Engineer: The target is a bacterial NTP pyrophosphohydrolase MazG-like domain-containing protein, and the site is a largely helical, hydrophobic surface. The binder is a 65-residue minibinder with two helices.

Target sequence: MTDKTLRDLQAEVDAWIQSVGNGYWPPHANLARITEEVGELARLVNHLYGPKPKKAEEAAQELGEELCDIIFAIICMANREGVDLGTSFARVMDKVWTRDRTRYQGQPDGSDPPDDVLGGERPTT

Starting binder: SEEEERKELLEILEELIGVMPYMFEIVNKLENGERDEELIEFAVSELQKIQKKMIKTIAKMRAAQ

The two are predicted to dock like this:
Amino acid sequence: MTDKTLRDLQAEVDAWIQSVGNGYWPPHANLARITEEVGELARLVNHLYGPKPKKAEEAAQELGEELCDIIFAIICMANREGVDLGTSFARVMDKVWTRDRTRYQGQPDGSDPPDDVLGGERPTT
Amino acid sequence: SEEEERKELLEILEELIGVMPYMFEIVNKLENGERDEELIEFAVSELQKIQKKMIKTIAKMRAAQ
């Protein structure tokens, strides 16, 4: 079983860029790449809601592969800027837990969403 | 300025990192046969907001070259 930390991944990408790659790209080129990858992610998501949705396992594989492409570009950006992703991720997770507290716990203050609203709830029948 | 551009770049990096936990939750749920449509819509919306910011920042960096 293989375990890799964010630091391990940063080191692996750096070794690849320094050996096989021709150095890090300028930030605007990396951002342009990520912009394209976000577009591809949106396309994959739209396919999930199409008339013949893929099986969940196939969809998860395609999204995972696309997410890894985005993660690779993120690692390149972080390496170029001297950012430790472990530290950045810890800070982000603090924000995620705070920002989403009400979503994971339902309604703040005990307010319920409207029942039987087709636009906001999954069918219960 | 270069310092202002670097600050924007680092903000974008943090925002991209911030959406990843939601994306991995989506993938994990899909692997277990669950399509959490609300979570998917939220994550894609956040990515689109980041994309618009990236496009603006790209334009600034290109104009400064």
């Amino acid at each position: 079983m293989t375990d890799k930390t964010l630091r391990d991944l940063q080191a692996e990408v750096d070794a690849w860029i320094q050996s096989v790659g021709n150095g890090y790209w300028p930030p605007h080129a990396n951002l342009a790449r990520i912009t394209e990858e976000v577009g591809e992610l949106a396309r994959l998501v739209n396919h999930l809601y199409g008339p013949k949705p893929k099986k969940a396992e196939e969809a998860a594989q395609e999204l995972g592969e696309e997410l890894c492409d985005i993660i690779f570009a993120i690692i390149c950006m972080a390496n170029r800027e001297g950012v430790d992703l472990g530290t950045s991720f810890a800070r982000v997770m603090d924000k995620v837990w705070t920002r989403d507290r009400t979503r994971y716990q339902g309604q703040p203050d005990g307010s319920d969403p409207p029942d039987d609203v087709l636009g906001g709830e999954r069918p219960t029948t | 300025s270069e310092e202002e551009e670097r600050k924007e770049l680092l903000e974008i990096l943090e925002e991209l990192i911030g959406v990843m936990p939601y994306m991995f939750e989506i993938v994990n749920k899909l692997e277990n046969g669950e399509r959490d449509e609300e979570l998917i819509e939220f994550a894609v919306s956040e990515l689109q907001k980041i994309q618009k910011k990236m496009i603006k920042t790209i334009a600034k960096m290109r104009a400064a070259q």

Analyst: All structures and binding effects here are computed, not measured. Each variant swaps binder residues in the reference, the best design so far, and is compared with it.

Engineer: M23V changes a first-helix methionine lying against target L41 and L67. Would that be a stronger or a weaker candidate?

Analyst: Far weaker, the prediction says, and no reliable pose emerges. Valine is shorter and branches near the backbone, so it probably cannot reach where flexible methionine does.

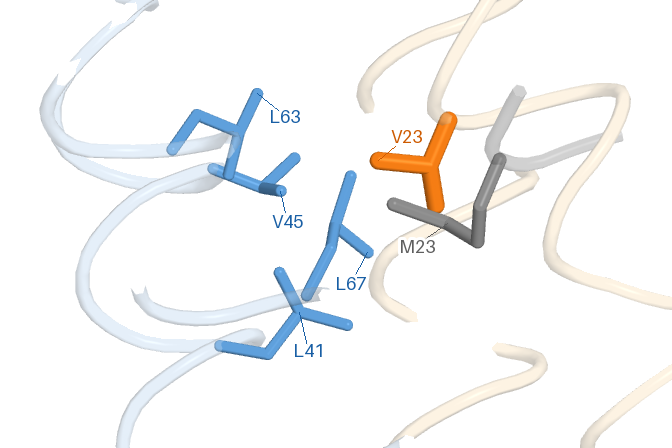
M23V, with the old side chain gray, the new one orange, and target L41, V45, L63 and L67 blue. Each close-up shows one of several predicted models, with close polar atoms joined by dashes; only those that persist from model to model count as bonds in the text.

Engineer: I'm thinking about E14F with I58Q. Binder E14 forms salt bridges with target R91 and K95 and touches V92; I58, on the second helix, meets target L31 and A32. Worth it?

Analyst: Probably not; binding is predicted to fall. The phenylalanine moves to target V83 and S88, while the glutamine keeps isoleucine's partners. Lost charge pairing or a polar group on a greasy patch could be responsible, but neither swap is isolated.

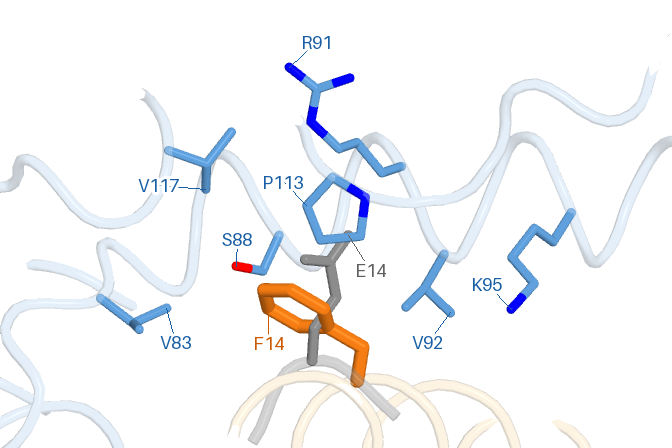
E14F with target V83, S88, R91, V92 and K95.

Engineer: E25Q neutralizes a first-helix glutamate that only grazes target R103 and Y104. Does it bind less or more avidly?

Analyst: About equally, as modelled, so the reference stays. Glutamine makes no lasting target contact, which suggests this charge contributes little.

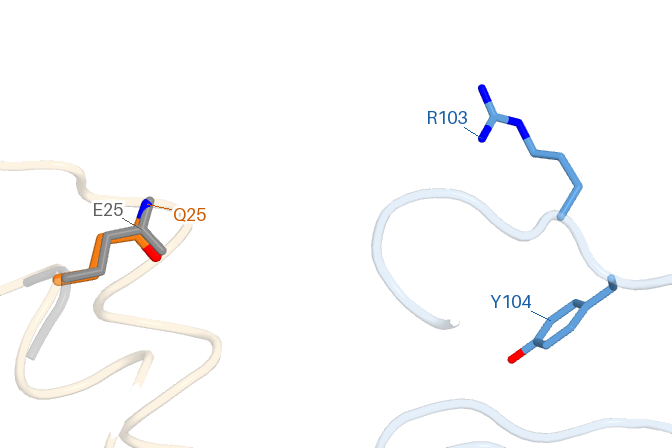
E25Q with target R103 and Y104.

Engineer: How does binding shift, if at all, with V27I and R62L? Binder V27 rests on target A60 and L63, and R62, near the second helix's end, brushes target H28 and A32.

Analyst: It shifts upward in the prediction, and both swaps enter the reference. Isoleucine keeps valine's partners, and leucine settles against target H28. Fuller nonpolar packing may help at either place, though the credit cannot be divided.

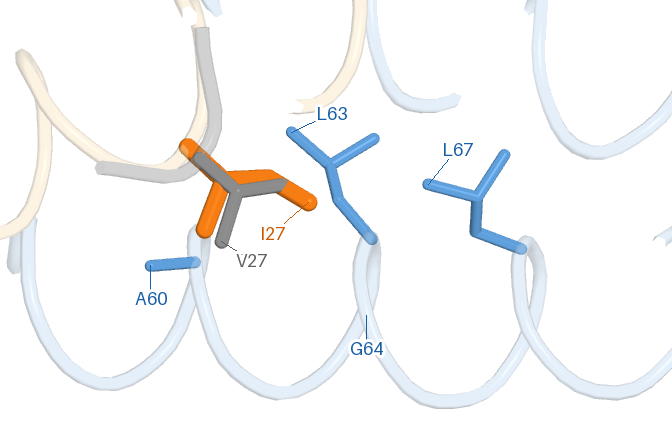
V27I with target A60, L63, G64 and L67.

Engineer: M54F replaces a second-helix methionine nestled among target L31, I34, T35 and V38. Stronger or weaker?

Analyst: Much weaker is the expectation, with no dependable placement of the binder. A rigid ring probably cannot fit a space that methionine bends into.

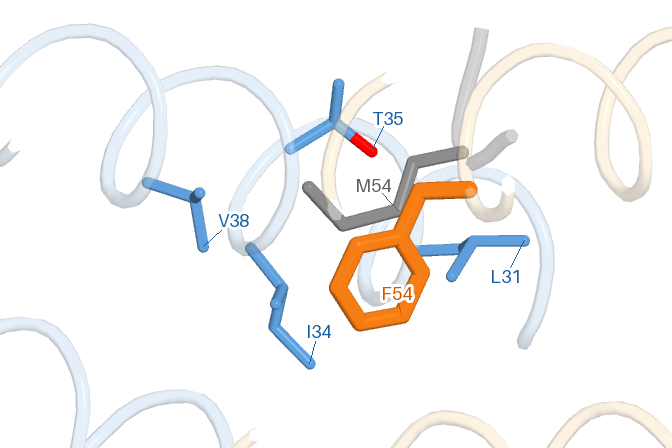
M54F with target L31, I34, T35 and V38.

Engineer: L30V shortens a leucine late in the first helix that touches target L48, A59 and A60. Is it worth making?

Analyst: Probably, yes. A gain in binding is predicted, and this becomes the reference. Valine keeps only target A60, while binder I17 gains target S88 and binder M20 trades target L67 for I74 and F89. The smaller side chain may let the whole helix seat differently.

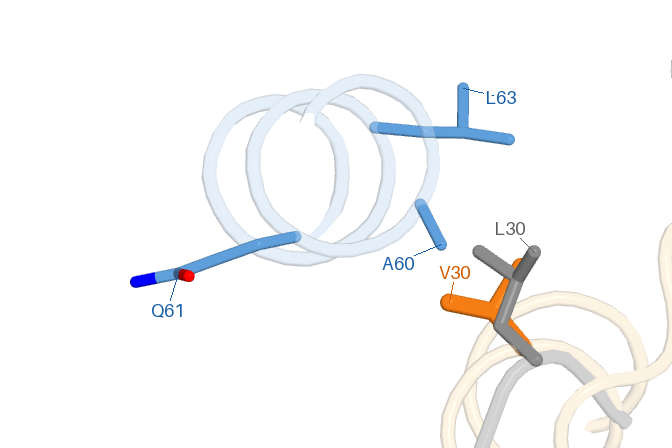
L30V, with the old binder laid onto the new pose, beside target A60, Q61 and L63.

Engineer: Take R6H with L9N, early in the first helix. Binder R6 makes a salt bridge to target E81 and hydrogen-bonds to its backbone; L9 contacts target P27, L31, M77 and E81. Less or more avid?

Analyst: Far less avid, by prediction, and the pose moves. Both new residues hydrogen-bond to target E81, and asparagine still touches M77, but the salt bridge and leucine's contacts with target P27 and L31 go. Hydrogen bonds apparently cannot compensate, though either swap could dominate.

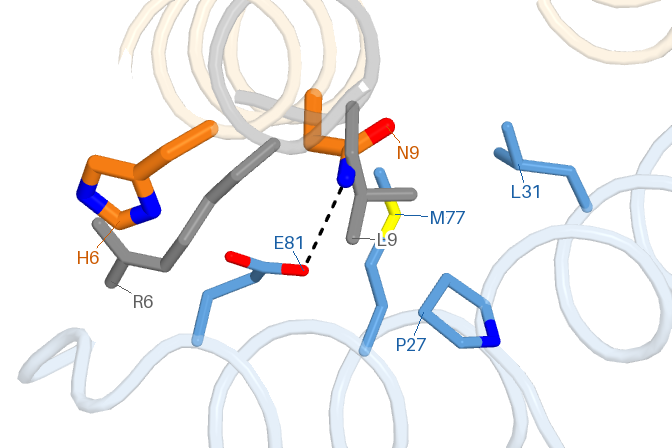
L9N and R6H with target P27, L31, M77 and E81.

Engineer: E41K reverses a second-helix charge that has no regular target partner. Does binding shift?

Analyst: No real shift is predicted, so it is not kept. Lysine reaches target Y49, but this probably peripheral contact seems to add little.

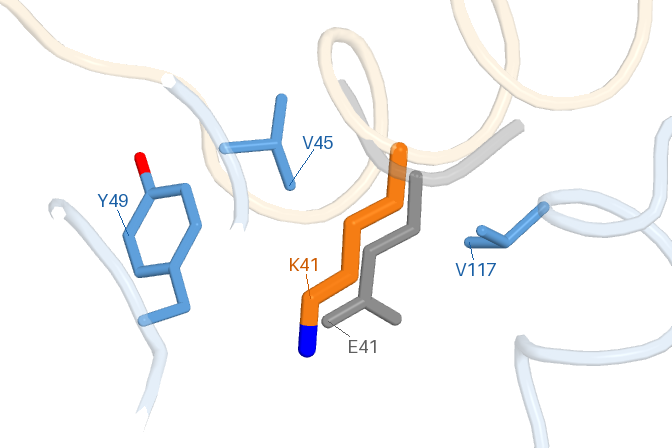
E41K with target V45, Y49 and V117.

Engineer: E25S returns to the binder's E25, which has no persistent target contact in this reference. A stronger or a weaker candidate?

Analyst: Weaker, according to the prediction. Serine finds no partner either, so direct contacts don't explain it. Since glutamine is tolerated in the starting design, serine's poorer helix-forming tendency is a likelier cause than lost charge.

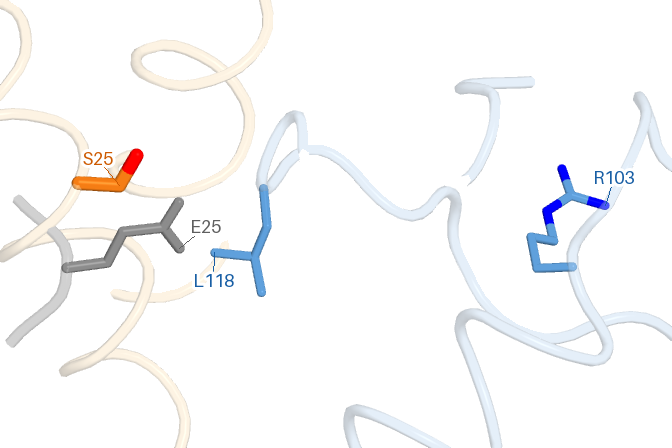
E25S with target R103 and L118.

Engineer: What about P21E? That proline sits within the first helix, against target F89, V92 and M93. Worth it?

Analyst: Probably not; predicted binding drops steeply. Glutamate still touches target F89 and M93 but loses V92. It likely brings an unpaired charge onto a hydrophobic patch, and may alter the helix's shape.

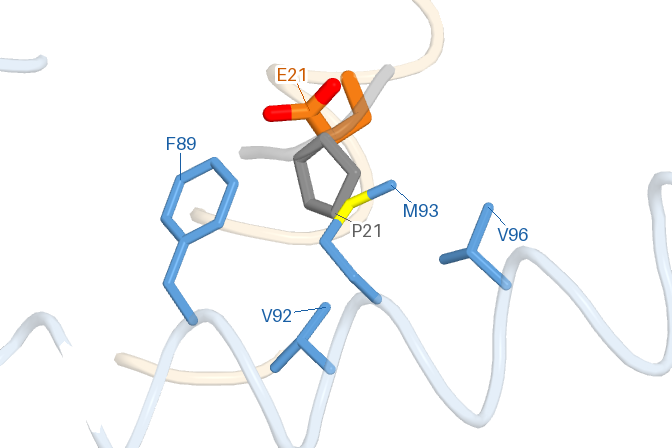
P21E with target F89, V92, M93 and V96.

Engineer: Y22L with F24L removes neighbouring aromatic rings. Binder Y22 hydrogen-bonds to target D100, and F24 lies against target L6, I71 and F89. Does this bind less or more avidly?

Analyst: About equally in the model, and neither swap is carried forward. Binder L22 has no stable partner, while L24 retains target I71 and F89. Unless the effects cancel, the hydrogen bond seems dispensable and leucine an adequate substitute for phenylalanine.

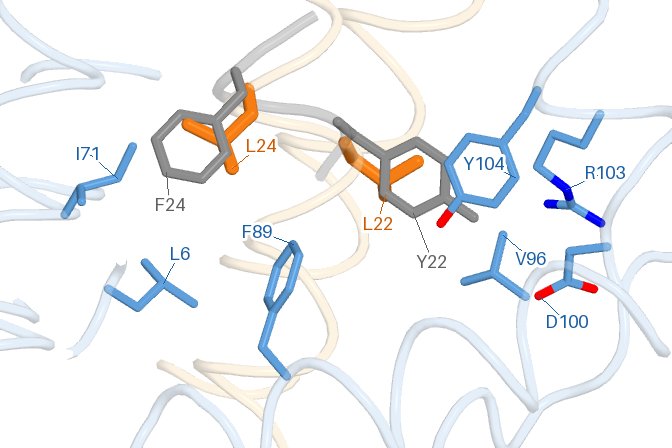
F24L and Y22L with target L6, I71, F89 and D100.

Engineer: L62F enlarges the binder leucine resting on target H28. Which way does binding move, if at all?

Analyst: Sharply downward, as computed. Phenylalanine still meets target H28, but distant binder I17 loses target L85 and S88. The ring may nudge the binder out of place, though the local contacts don't explain so large a loss.

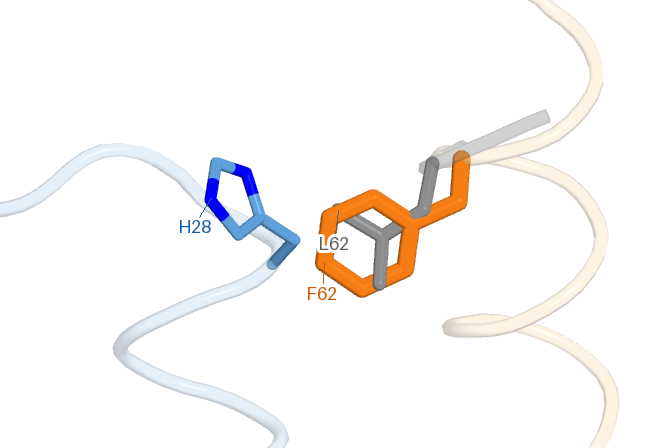
L62F with target H28.

Engineer: I12L exchanges a first-helix isoleucine touching target L31 for its isomer. Stronger or weaker?

Analyst: Far weaker, it seems from the prediction. Leucine also touches target L31, yet contacts rearrange along the helix, with binder L13 losing target V83 and binder I17 losing target L85 and S88. The position of the branch may govern how this helix sits.

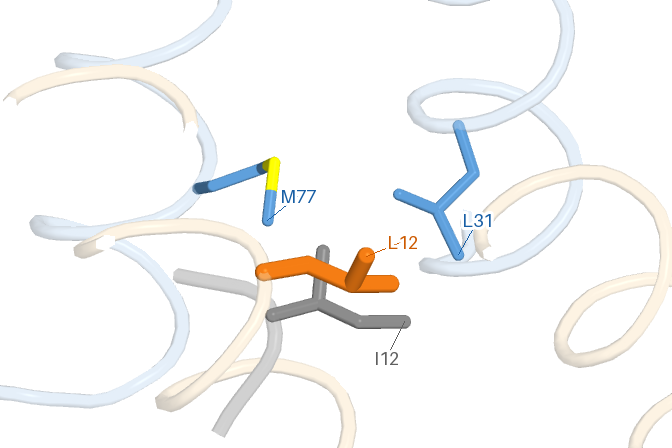
I12L with target L31 and M77.

Engineer: P21S puts a small, uncharged residue in place of the proline against target F89, V92 and M93. Is that worthwhile?

Analyst: Probably not; a large fall in binding is expected. Serine only skims target M93 and V96. With glutamate also faring badly, charge cannot be the whole story: proline's nonpolar ring or its effect on the backbone likely matters.

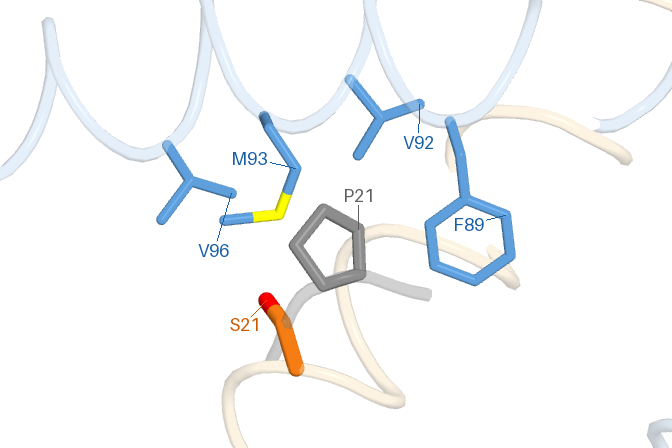
P21S with target F89, V92, M93 and V96.

Engineer: L16A trims a first-helix leucine lying between target I34 and I74. Less or more avid than the reference?

Analyst: Much less, the model suggests, and it yields no trustworthy pose. Alanine suits a helix but probably leaves a gap between those hydrophobic side chains.

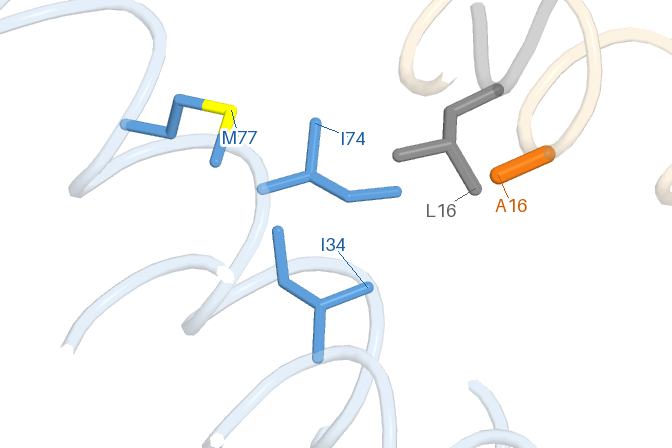
L16A with target I34, I74 and M77.

Engineer: R35M is in the binder's connecting loop, where arginine now only brushes target L48, Y49 and A59. How does binding shift?

Analyst: Predicted binding stays about level, so the reference stands. Methionine lies against target L48, A60 and L63, but holding a flexible loop residue still may offset that packing.

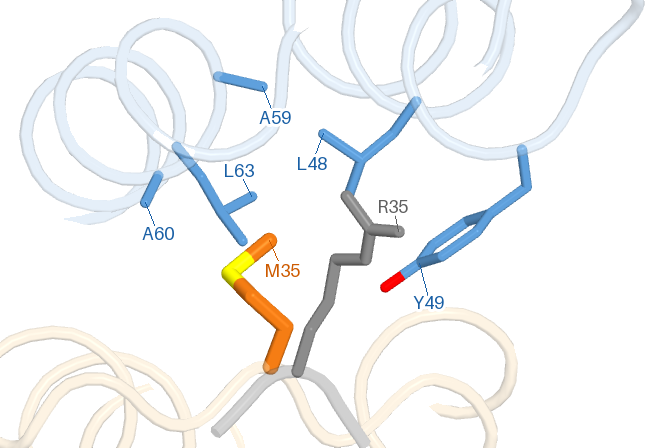
R35M with target L48, Y49, A59, A60 and L63.

Engineer: L47Y changes a second-helix leucine that contacts target V38. Would it be stronger or weaker?

Analyst: Far weaker by prediction, without a convincing pose. Tyrosine's ring and hydroxyl are probably too bulky and polar for this hydrophobic spot.

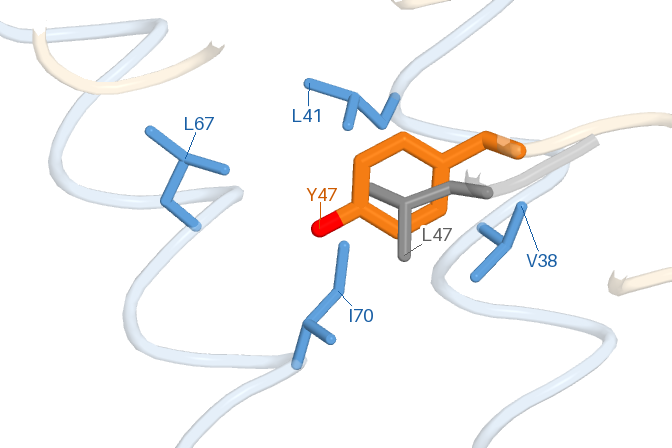
L47Y with target V38, L41, L67 and I70.

Engineer: Which design comes out best overall?

Analyst: The one carrying V27I, L30V and R62L. It is predicted to bind far better than the start, with a confidently modelled interface.

Final binder: SEEEERKELLEILEELIGVMPYMFEIINKVENGERDEELIEFAVSELQKIQKKMIKTIAKMLAAQ

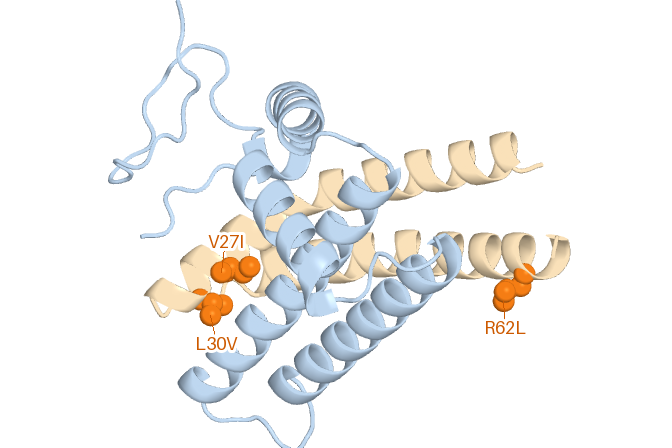
The final complex, with the target pale blue, the binder pale orange, and the side chains changed by V27I, L30V and R62L as orange spheres.

Engineer: So what does this target want from a binder?

Analyst: The predictions favor closely fitted nonpolar side chains along both helices. On the first, that means isoleucine at 12 against target L31, leucine at 16 between target I34 and I74, proline at 21 on target F89, V92 and M93, and methionine at 23 reaching target L67. On the second, they favor leucine at 47 by target V38 and methionine at 54 by target L31 and I34. Valine is preferred to leucine at 30, and binder I27 and L62 help as a pair.

They also favor keeping binder R6 and E14 opposite target E81 and R91, along with hydrophobic binder L9 and I58, although that evidence comes from paired swaps. Extra contacts at binder 35 and 41 bring no predicted gain. Avoid aromatic rings at binder 47, 54 and 62, shorter side chains at 16 and 23, polar replacements at 21 and serine at 25, and do not assume that even an isomer will fit at 12.